Target, a DUF2693 domain-containing protein: MATNFKNQMRELMKQAWMLVKVYGFSMADAMKQAWQVLKLKAALKKGVVKFFYQKLNGEIRCTWGTLKEDLIPETKGTERKKNDSLITYYDNEKAAFRSFKIANLIKVG

Starting minibinder: MDLDLSEQALELLLAMLAVAKESVDEIEFEDDDEPIRLTPRMRRGTDRFVAFAERNDGMTFESKEEFAQEFFRYGIRGFREQRRAARRQ

The predicted pose of the binder on its target:
């Protein structure tokens, strides 16, 4: 419902500054990272997306994930708390939800 | 490649951030609801980014004015906070 660019730009800027404050990114690197996160979130809502991120153990995960409503399990009566530092997605290959830090996103596509 | 398109959009956003950083001492606002005065440089940067993003990244903008207001509000606040944090060192 809040589909328009005002909310996306607010999120972009909040995430960029969080990356600066928490992870020590330069603002340029933070904007680059936040922009990639914005693109990934938009693509996840539209279907299954290929993307790469670094796991906590240092290994790179290439995965196919989605958050499109008709492709994920129903989550009855559960409302997830907003977490600006994480992306949660449904792993299409493993049939399970996974989360990773936005700071660790490597690329989309 | 999608990364190439993202890199160009990023360059335009960084140009807008440079304007925001230079405006930290010149633009006053106290309230999230109070509109800021957008300078010609701010408007030019906004126009360039929006035109590129609509053409190449498939984005739509309901209001360039609202986008610019949010961008520069958060940009200027962020640089002020960064300056304040640096002074604590």
């Amino acid at each position: 419902m809040a589909t328009n660019f005002k909310n996306q730009m607010r999120e972009l800027m909040k995430q960029a500054w969080m990356l600066v404050k928490v992870y020590g990114f330069s603002m340029a690197d933070a904007m680059k990272q936040a922009w990639q996160v914005l693109k990934l979130k938009a693509a996840l809502k539209k279907g299954v997306v290929k993307f790469f991120y670094q796991k906590l153990n240092g290994e790179i995960r290439c995965t196919w994930g989605t958050l499109k409503e008709d492709l994920i399990p129903e989550t009855k009566g559960t409302e997830r708390k907003k977490n600006d530092s994480l992306i949660t997605y449904y792993d299409n290959e493993k049939a399970a939800f996974r989360s990773f830090k936005i700071a660790n996103l490597i690329k989309v596509g | 490649m999608d990364l190439d398109l993202s890199e160009q959009a990023l360059e335009l956003l960084l140009a807008m951030l440079a304007v925001a950083k230079e405006s930290v001492d010149e633009i006053e606002f106290e309230d999230d609801d109070e509109p800021i005065r957008l300078t010609p440089r701010m408007r030019r940067g906004t126009d360039r980014f929006v035109a590129f993003a609509e053409r190449n990244d498939g984005m739509t903008f309901e209001s360039k004015e609202e986008f610019a207001q949010e961008f520069f509000r958060y940009g200027i606040r962020g640089f002020r906070e960064q300056r304040r944090a640096a002074r604590r060192q």

Nothing here was measured; every structure and outcome is a computed prediction.

## Mutant 1: L3D+Q82N

On this prediction, L3D+Q82N left binding about the same. In the binder's N-terminal loop, L3 had only grazed target Q36, and aspartate found no steady partner. On helix 3, the shorter N82 still reached target W17. The starting design remained the current lead.

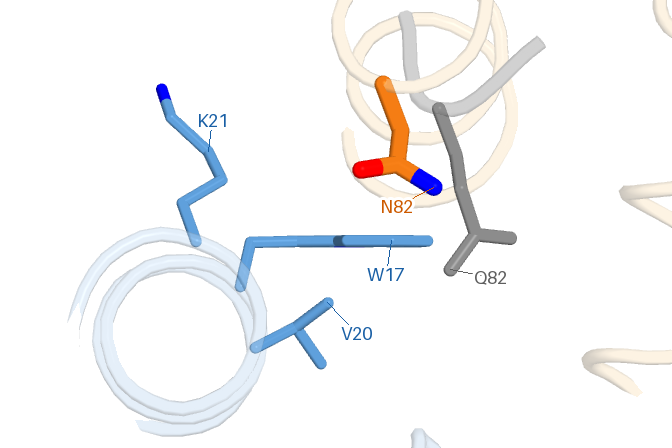
Q82N near target W17, V20 and K21, with the old side chain gray, the new one orange and target residues blue. The close-ups each come from a single predicted structure, whose polar contacts are dashed; the text follows the consensus of the predictions, so the two can differ.

## Mutant 2: L14I

In a word, the prediction for L14I was better, and by a wide margin. On helix 1, isoleucine kept leucine's contacts with target A28 and M31 and added K32. The binder shifted: its A9, L13 and F49 left target W35, while its N-terminal loop engaged target Q8 and W35. Branching nearer the backbone may have favored this new seating. L14I was carried forward.

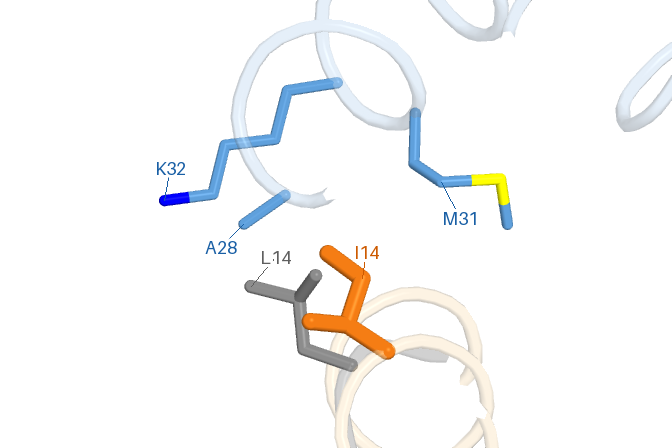
L14I beside target A28, M31 and K32.

## Mutant 3: Q69N

Q69N, on binder helix 3, had an essentially neutral influence on predicted binding. Neither amide made lasting contact with the target, so shortening the side chain presumably changed little. The swap was not kept.

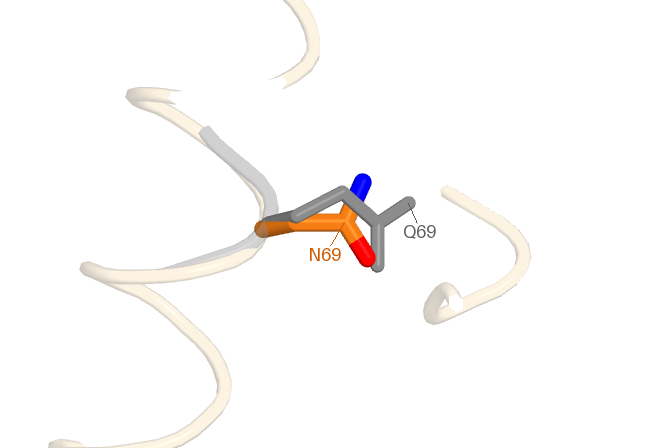
Q69N, with no target residue near enough to draw.

## Mutant 4: D4L+M59V

D4L+M59V seemed to hurt modelled binding severely. In the current lead, binder D4 made a backbone hydrogen bond with target Q8, and binder M59, in another loop, lay against target F5. The mutant could not be placed reliably, and this pair alone could not apportion the blame.

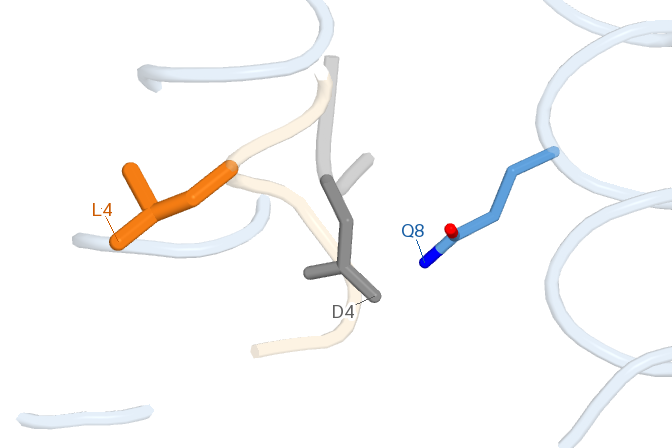
D4L beside target Q8.

## Mutant 5: M59V

The M59V variant was predicted to bind far worse than the current lead. This swap alone sufficed to leave the binding mode uncertain. Short, branched valine probably covered the ring of target F5 less well than long, flexible methionine.

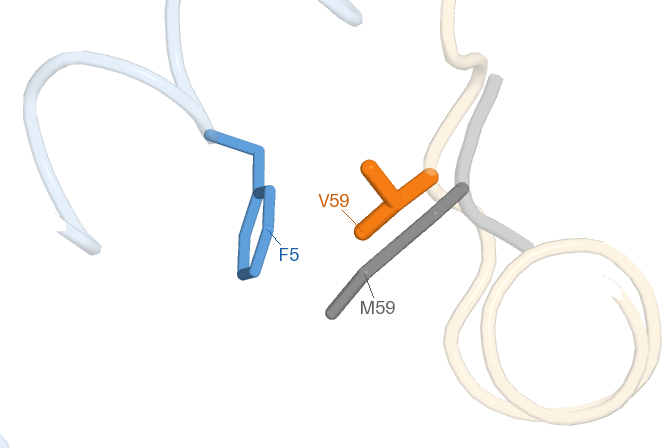
M59V near target F5, with the mutant laid onto the current lead's pose.

## Mutant 6: D2E+E11I

On this prediction, D2E+E11I made binding much weaker. Binder D2 had touched target A42 and made a backbone hydrogen bond with Q8; glutamate leaned on target K46 instead. On helix 1, uncharged I11 could not keep E11's salt bridge to target K32. Contacts with target W35 and M31 were lost nearby. Either swap could have been responsible, and neither was kept.

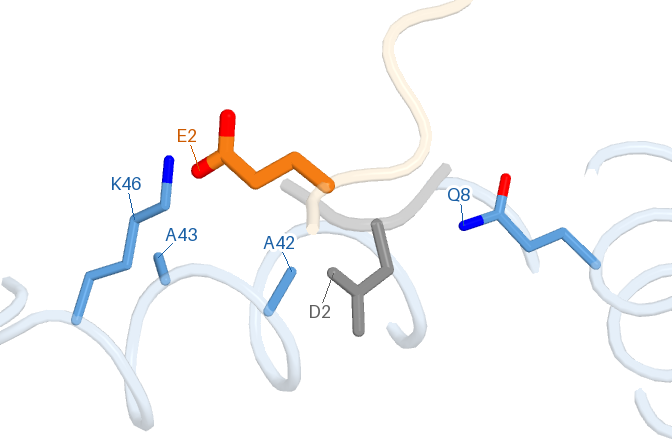
D2E with target Q8, A42, A43 and K46.

## Mutant 7: D4L

The computed verdict on D4L was, in short, far worse. Binder D4 had made a backbone hydrogen bond with target Q8, but leucine gave no dependable complex. A backbone bond need not depend on the side chain, so the contacts did not explain the loss.

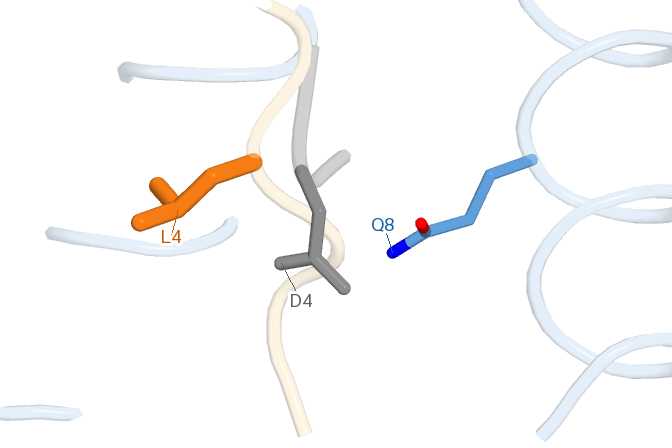
The single swap D4L next to target Q8.

## Mutant 8: D4V+L17M

D4V+L17M, both within the binding region, favored predicted binding. Binder V4 kept the backbone hydrogen bond with target Q8 and added a nonpolar contact with target F5. On helix 1, M17 met the same target methionines as leucine had: M13, M27 and M31. Binder L3 also reached target K39, and binder T60 bonded backbone to backbone with target A2.

Compact valine may have fitted the loop where leucine had not, though neither swap was tested alone. Both joined L14I in the current lead.

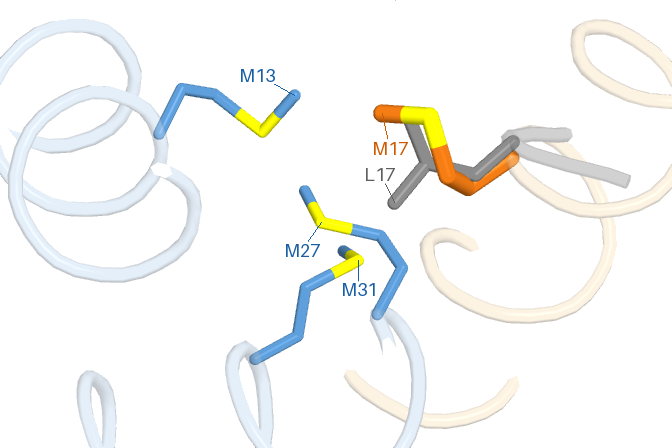
L17M among target M13, M27 and M31.

## Mutant 9: I14N

I14N appeared to hurt predicted binding greatly. Isoleucine had spanned target A28, M31 and K32, whereas asparagine held only A28. Binder D2 and V4 also lost their backbone hydrogen bonds with target Q8. A polar amide probably suited this greasy patch poorly, with effects spreading to the loop.

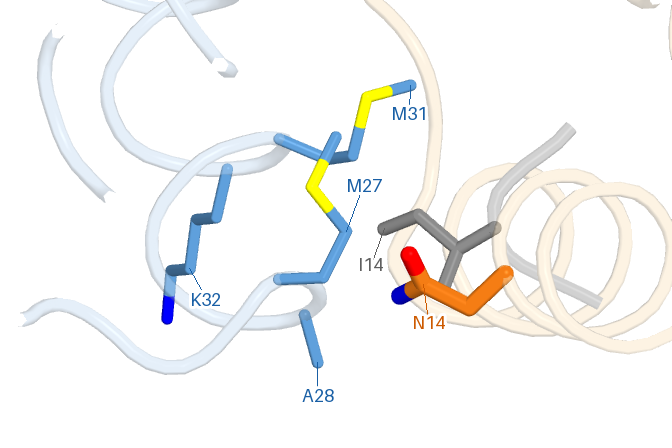
I14N with target M27, A28, M31 and K32.

## Mutant 10: I14R+E70F

The I14R+E70F variant was expected to bind much worse, and no trustworthy pose emerged. Arginine put a long, charged side chain where isoleucine had met target A28, M31 and K32. On helix 3, phenylalanine removed the acid that had paired with target R10. Either mismatch could have done the damage.

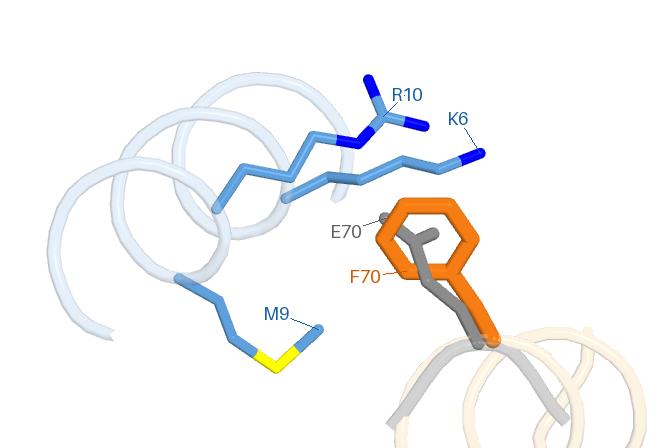
E70F near target K6, M9 and R10, with the mutant overlaid on the current lead's pose.

## Mutant 11: E70D

On this prediction, E70D made binding weaker. Binder E70 had rested on target M9 and formed a salt bridge with R10. Aspartate lost both and paired with target K6 instead. With the charge unchanged, glutamate's extra reach was the likely advantage, and the current lead kept it.

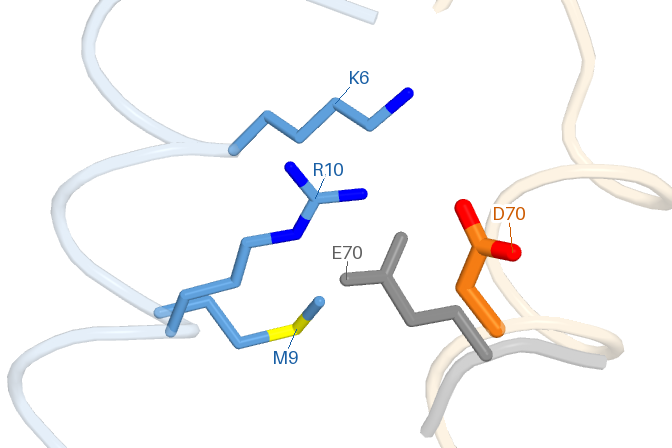
E70D with target K6, M9 and R10.

## Mutant 12: F49W+F61Y

Summed up briefly, F49W+F61Y was far worse in the model. Binder F49 on helix 2 and F61 in a loop had both pressed against target F5. Larger rings bearing polar groups may have disturbed that cluster, but the mutant's placement was too uncertain to tell.

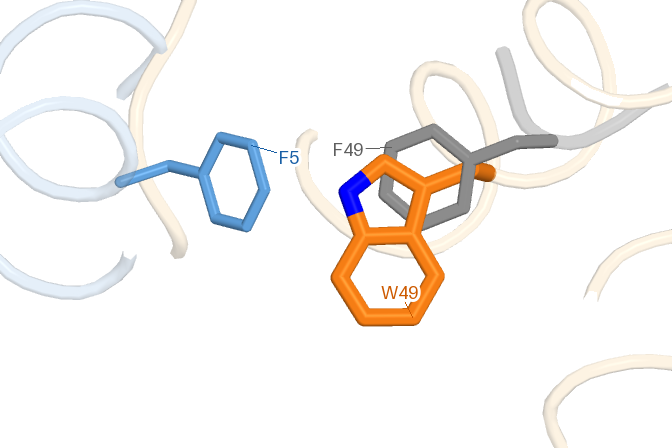
F49W near target F5, with the mutant superimposed on the current lead's pose.

## Mutant 13: F79L

F79L, on binder helix 3, disfavored predicted binding. Phenylalanine had bridged target W17 and M27, while leucine reached only W17. Binder M17 also traded target M13 for target W17. The broad aromatic ring apparently covered this patch better, and F79 stayed.

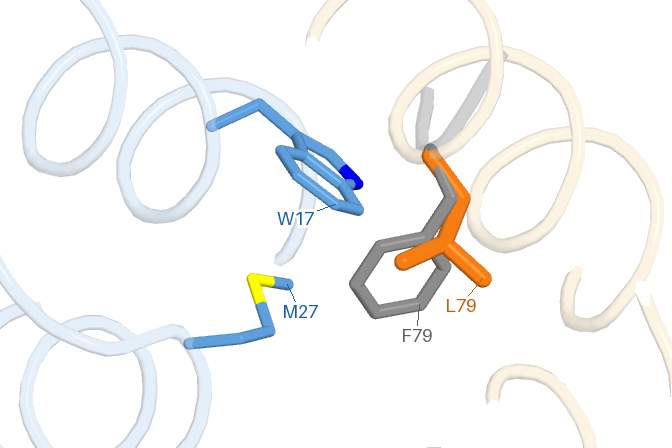
F79L beside target W17 and M27.

## Mutant 14: M17Y+F79Y

M17Y+F79Y seemed to do heavy harm to computed binding, leaving no well-defined complex. Binder M17 had nestled among target M13, M27 and M31, with binder F79 against target W17 and M27. A rigid ring at position 17, or either hydroxyl, may have suited this nonpolar surface badly.

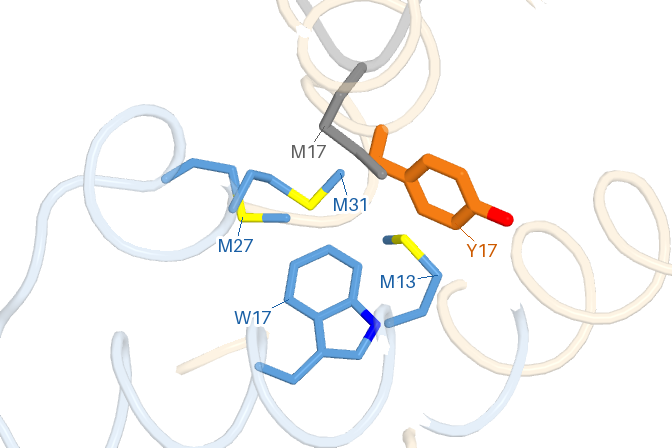
M17Y with target M13, W17, M27 and M31.

## Mutant 15: D2Y+V4A

The D2Y+V4A variant was predicted to bind worse. Binder Y2 kept the backbone hydrogen bond with target Q8 and touched A42, but gave up aspartate's salt bridge to target K46. Binder A4 lost target F5 and only skimmed Q8, and binder L5 lost its backbone bond with target W35. Alanine may have been too small to seat the loop, although the swaps were not separated.

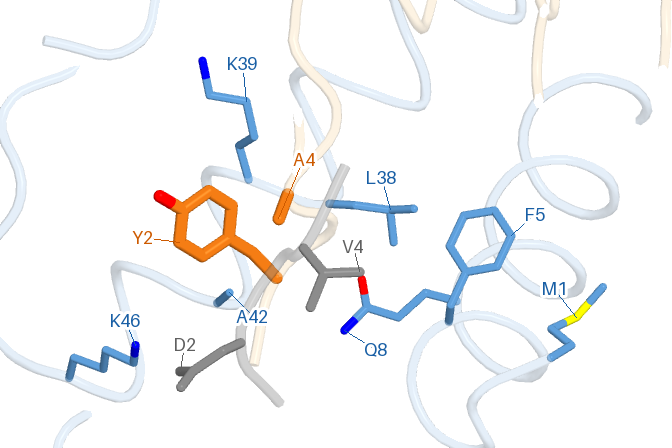
D2Y+V4A with nearby target residues, including F5, Q8, K39, A42 and K46.

## Mutant 16: S6Q+E66S

On this prediction, S6Q+E66S made binding far weaker, and the binder found no convincing position. Its S6, just before helix 1, had merely brushed target W35, as its E66 on helix 3 had target K6. Such slight contacts did not account for the result.

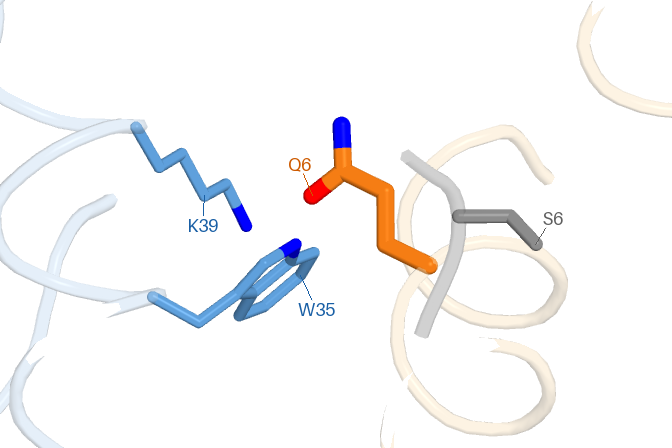
S6Q near target W35 and K39, with the mutant laid onto the current lead's pose.

## Mutant 17: L10M+M59V

In one word, the forecast for L10M+M59V was worse. On binder helix 1, M10 kept target W35 and exchanged K32 for L12 and M31. Binder V59 still touched target F5, but binder L5 no longer rested on target W35. Mutant 5 made valine the likelier culprit, though that test used an earlier lead. Neither swap was kept.

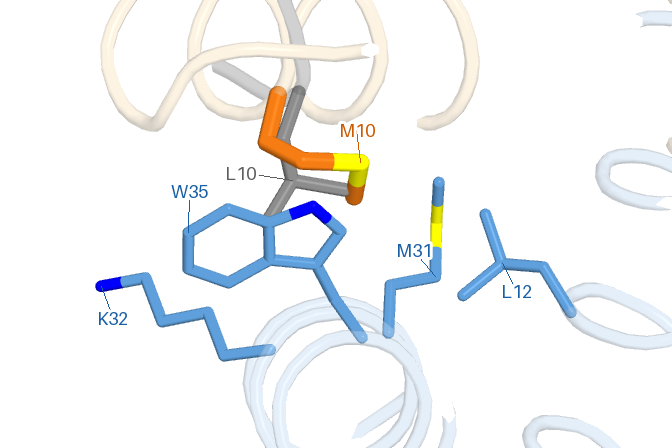
L10M with target L12, M31, K32 and W35.

## Mutant 18: D2P+F49L

D2P+F49L favored binding in the model. Binder P2 kept the backbone hydrogen bond with target Q8 but lost the salt bridge to K46, and binder L49 scarcely reached target F5. Elsewhere, binder L5, A9 and L10 gained contacts with target Q8, F5 and M31, respectively.

Proline may have stiffened the loop, or the smaller leucine may have let helix 1 settle closer. The pair was carried forward together.

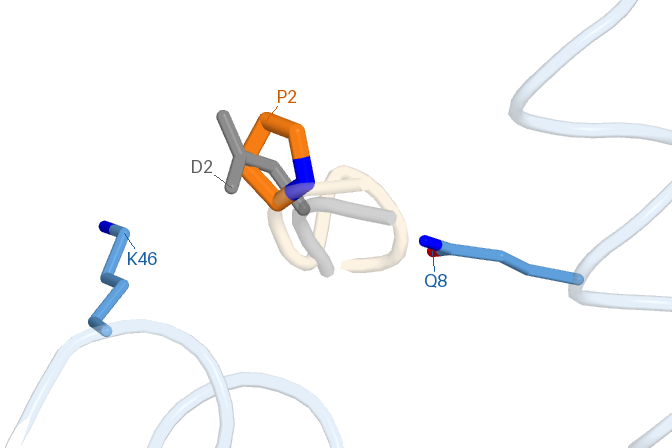
D2P with target Q8 and K46.

## Mutant 19: E7T+F61Y

E7T+F61Y seemed to hurt predicted binding. On helix 1, binder E7 had lain along target W35, which the shorter threonine hardly reached. Binder Y61 lost phenylalanine's steady contact with target F5, perhaps because its hydroxyl was awkward to bury. Either loss could have mattered, and the current lead stood.

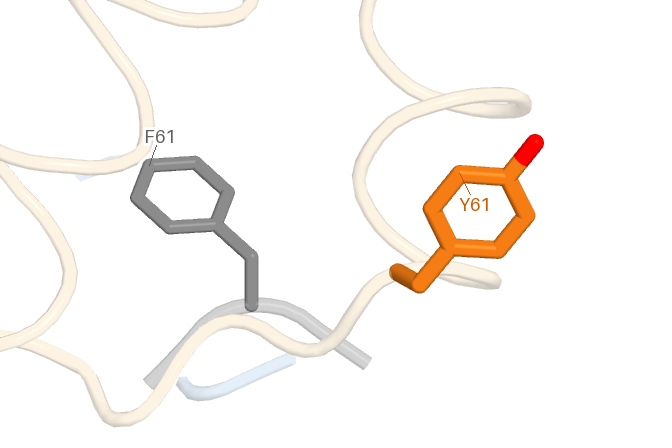
F61Y, with the old binder laid onto the new pose and no target residue near enough to draw.

## Best design

Mutant 18 was the best overall, carrying D2P+D4V+L14I+L17M+F49L. It was predicted to bind far better than the start, and its interface was modelled with confidence.

Its sequence: MPLVLSEQALELLIAMMAVAKESVDEIEFEDDDEPIRLTPRMRRGTDRLVAFAERNDGMTFESKEEFAQEFFRYGIRGFREQRRAARRQ

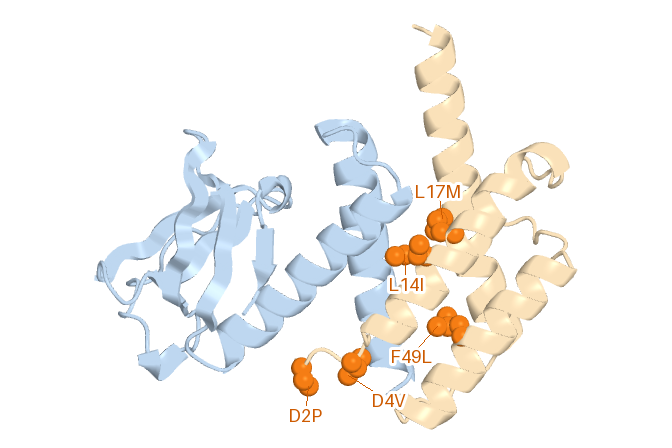
The whole final complex, with the target pale blue, the binder pale orange and side chains that differ from the start as orange spheres.

## What the target wants

The predictions favored broad nonpolar coverage of the target's helices. The clearest gain was isoleucine at binder position 14, against target A28, M31 and K32, where it far outdid both leucine and asparagine. Single swaps also supported methionine at 59 for target F5, phenylalanine at 79 for target W17 and M27, and glutamate at 70 for target R10. Binder L10, L13, M17, F61, F67, F71 and Y74 completed the hydrophobic face, though none was tested alone.

The models also favored an N-terminal loop held by backbone hydrogen bonds to target Q8 and W35, with binder L3 and L5 supplying nonpolar contact. Proline at 2 and valine at 4 suited this loop, each as half of a pair.

The predictions argued against leucine at binder position 4, polar side chains at 14, and shorter ones at 59, 70 or 79. More tentatively, since the evidence came from paired swaps, they disfavored tyrosine at 17, 61 or 79, tryptophan at 49, and trimming V4 or E7.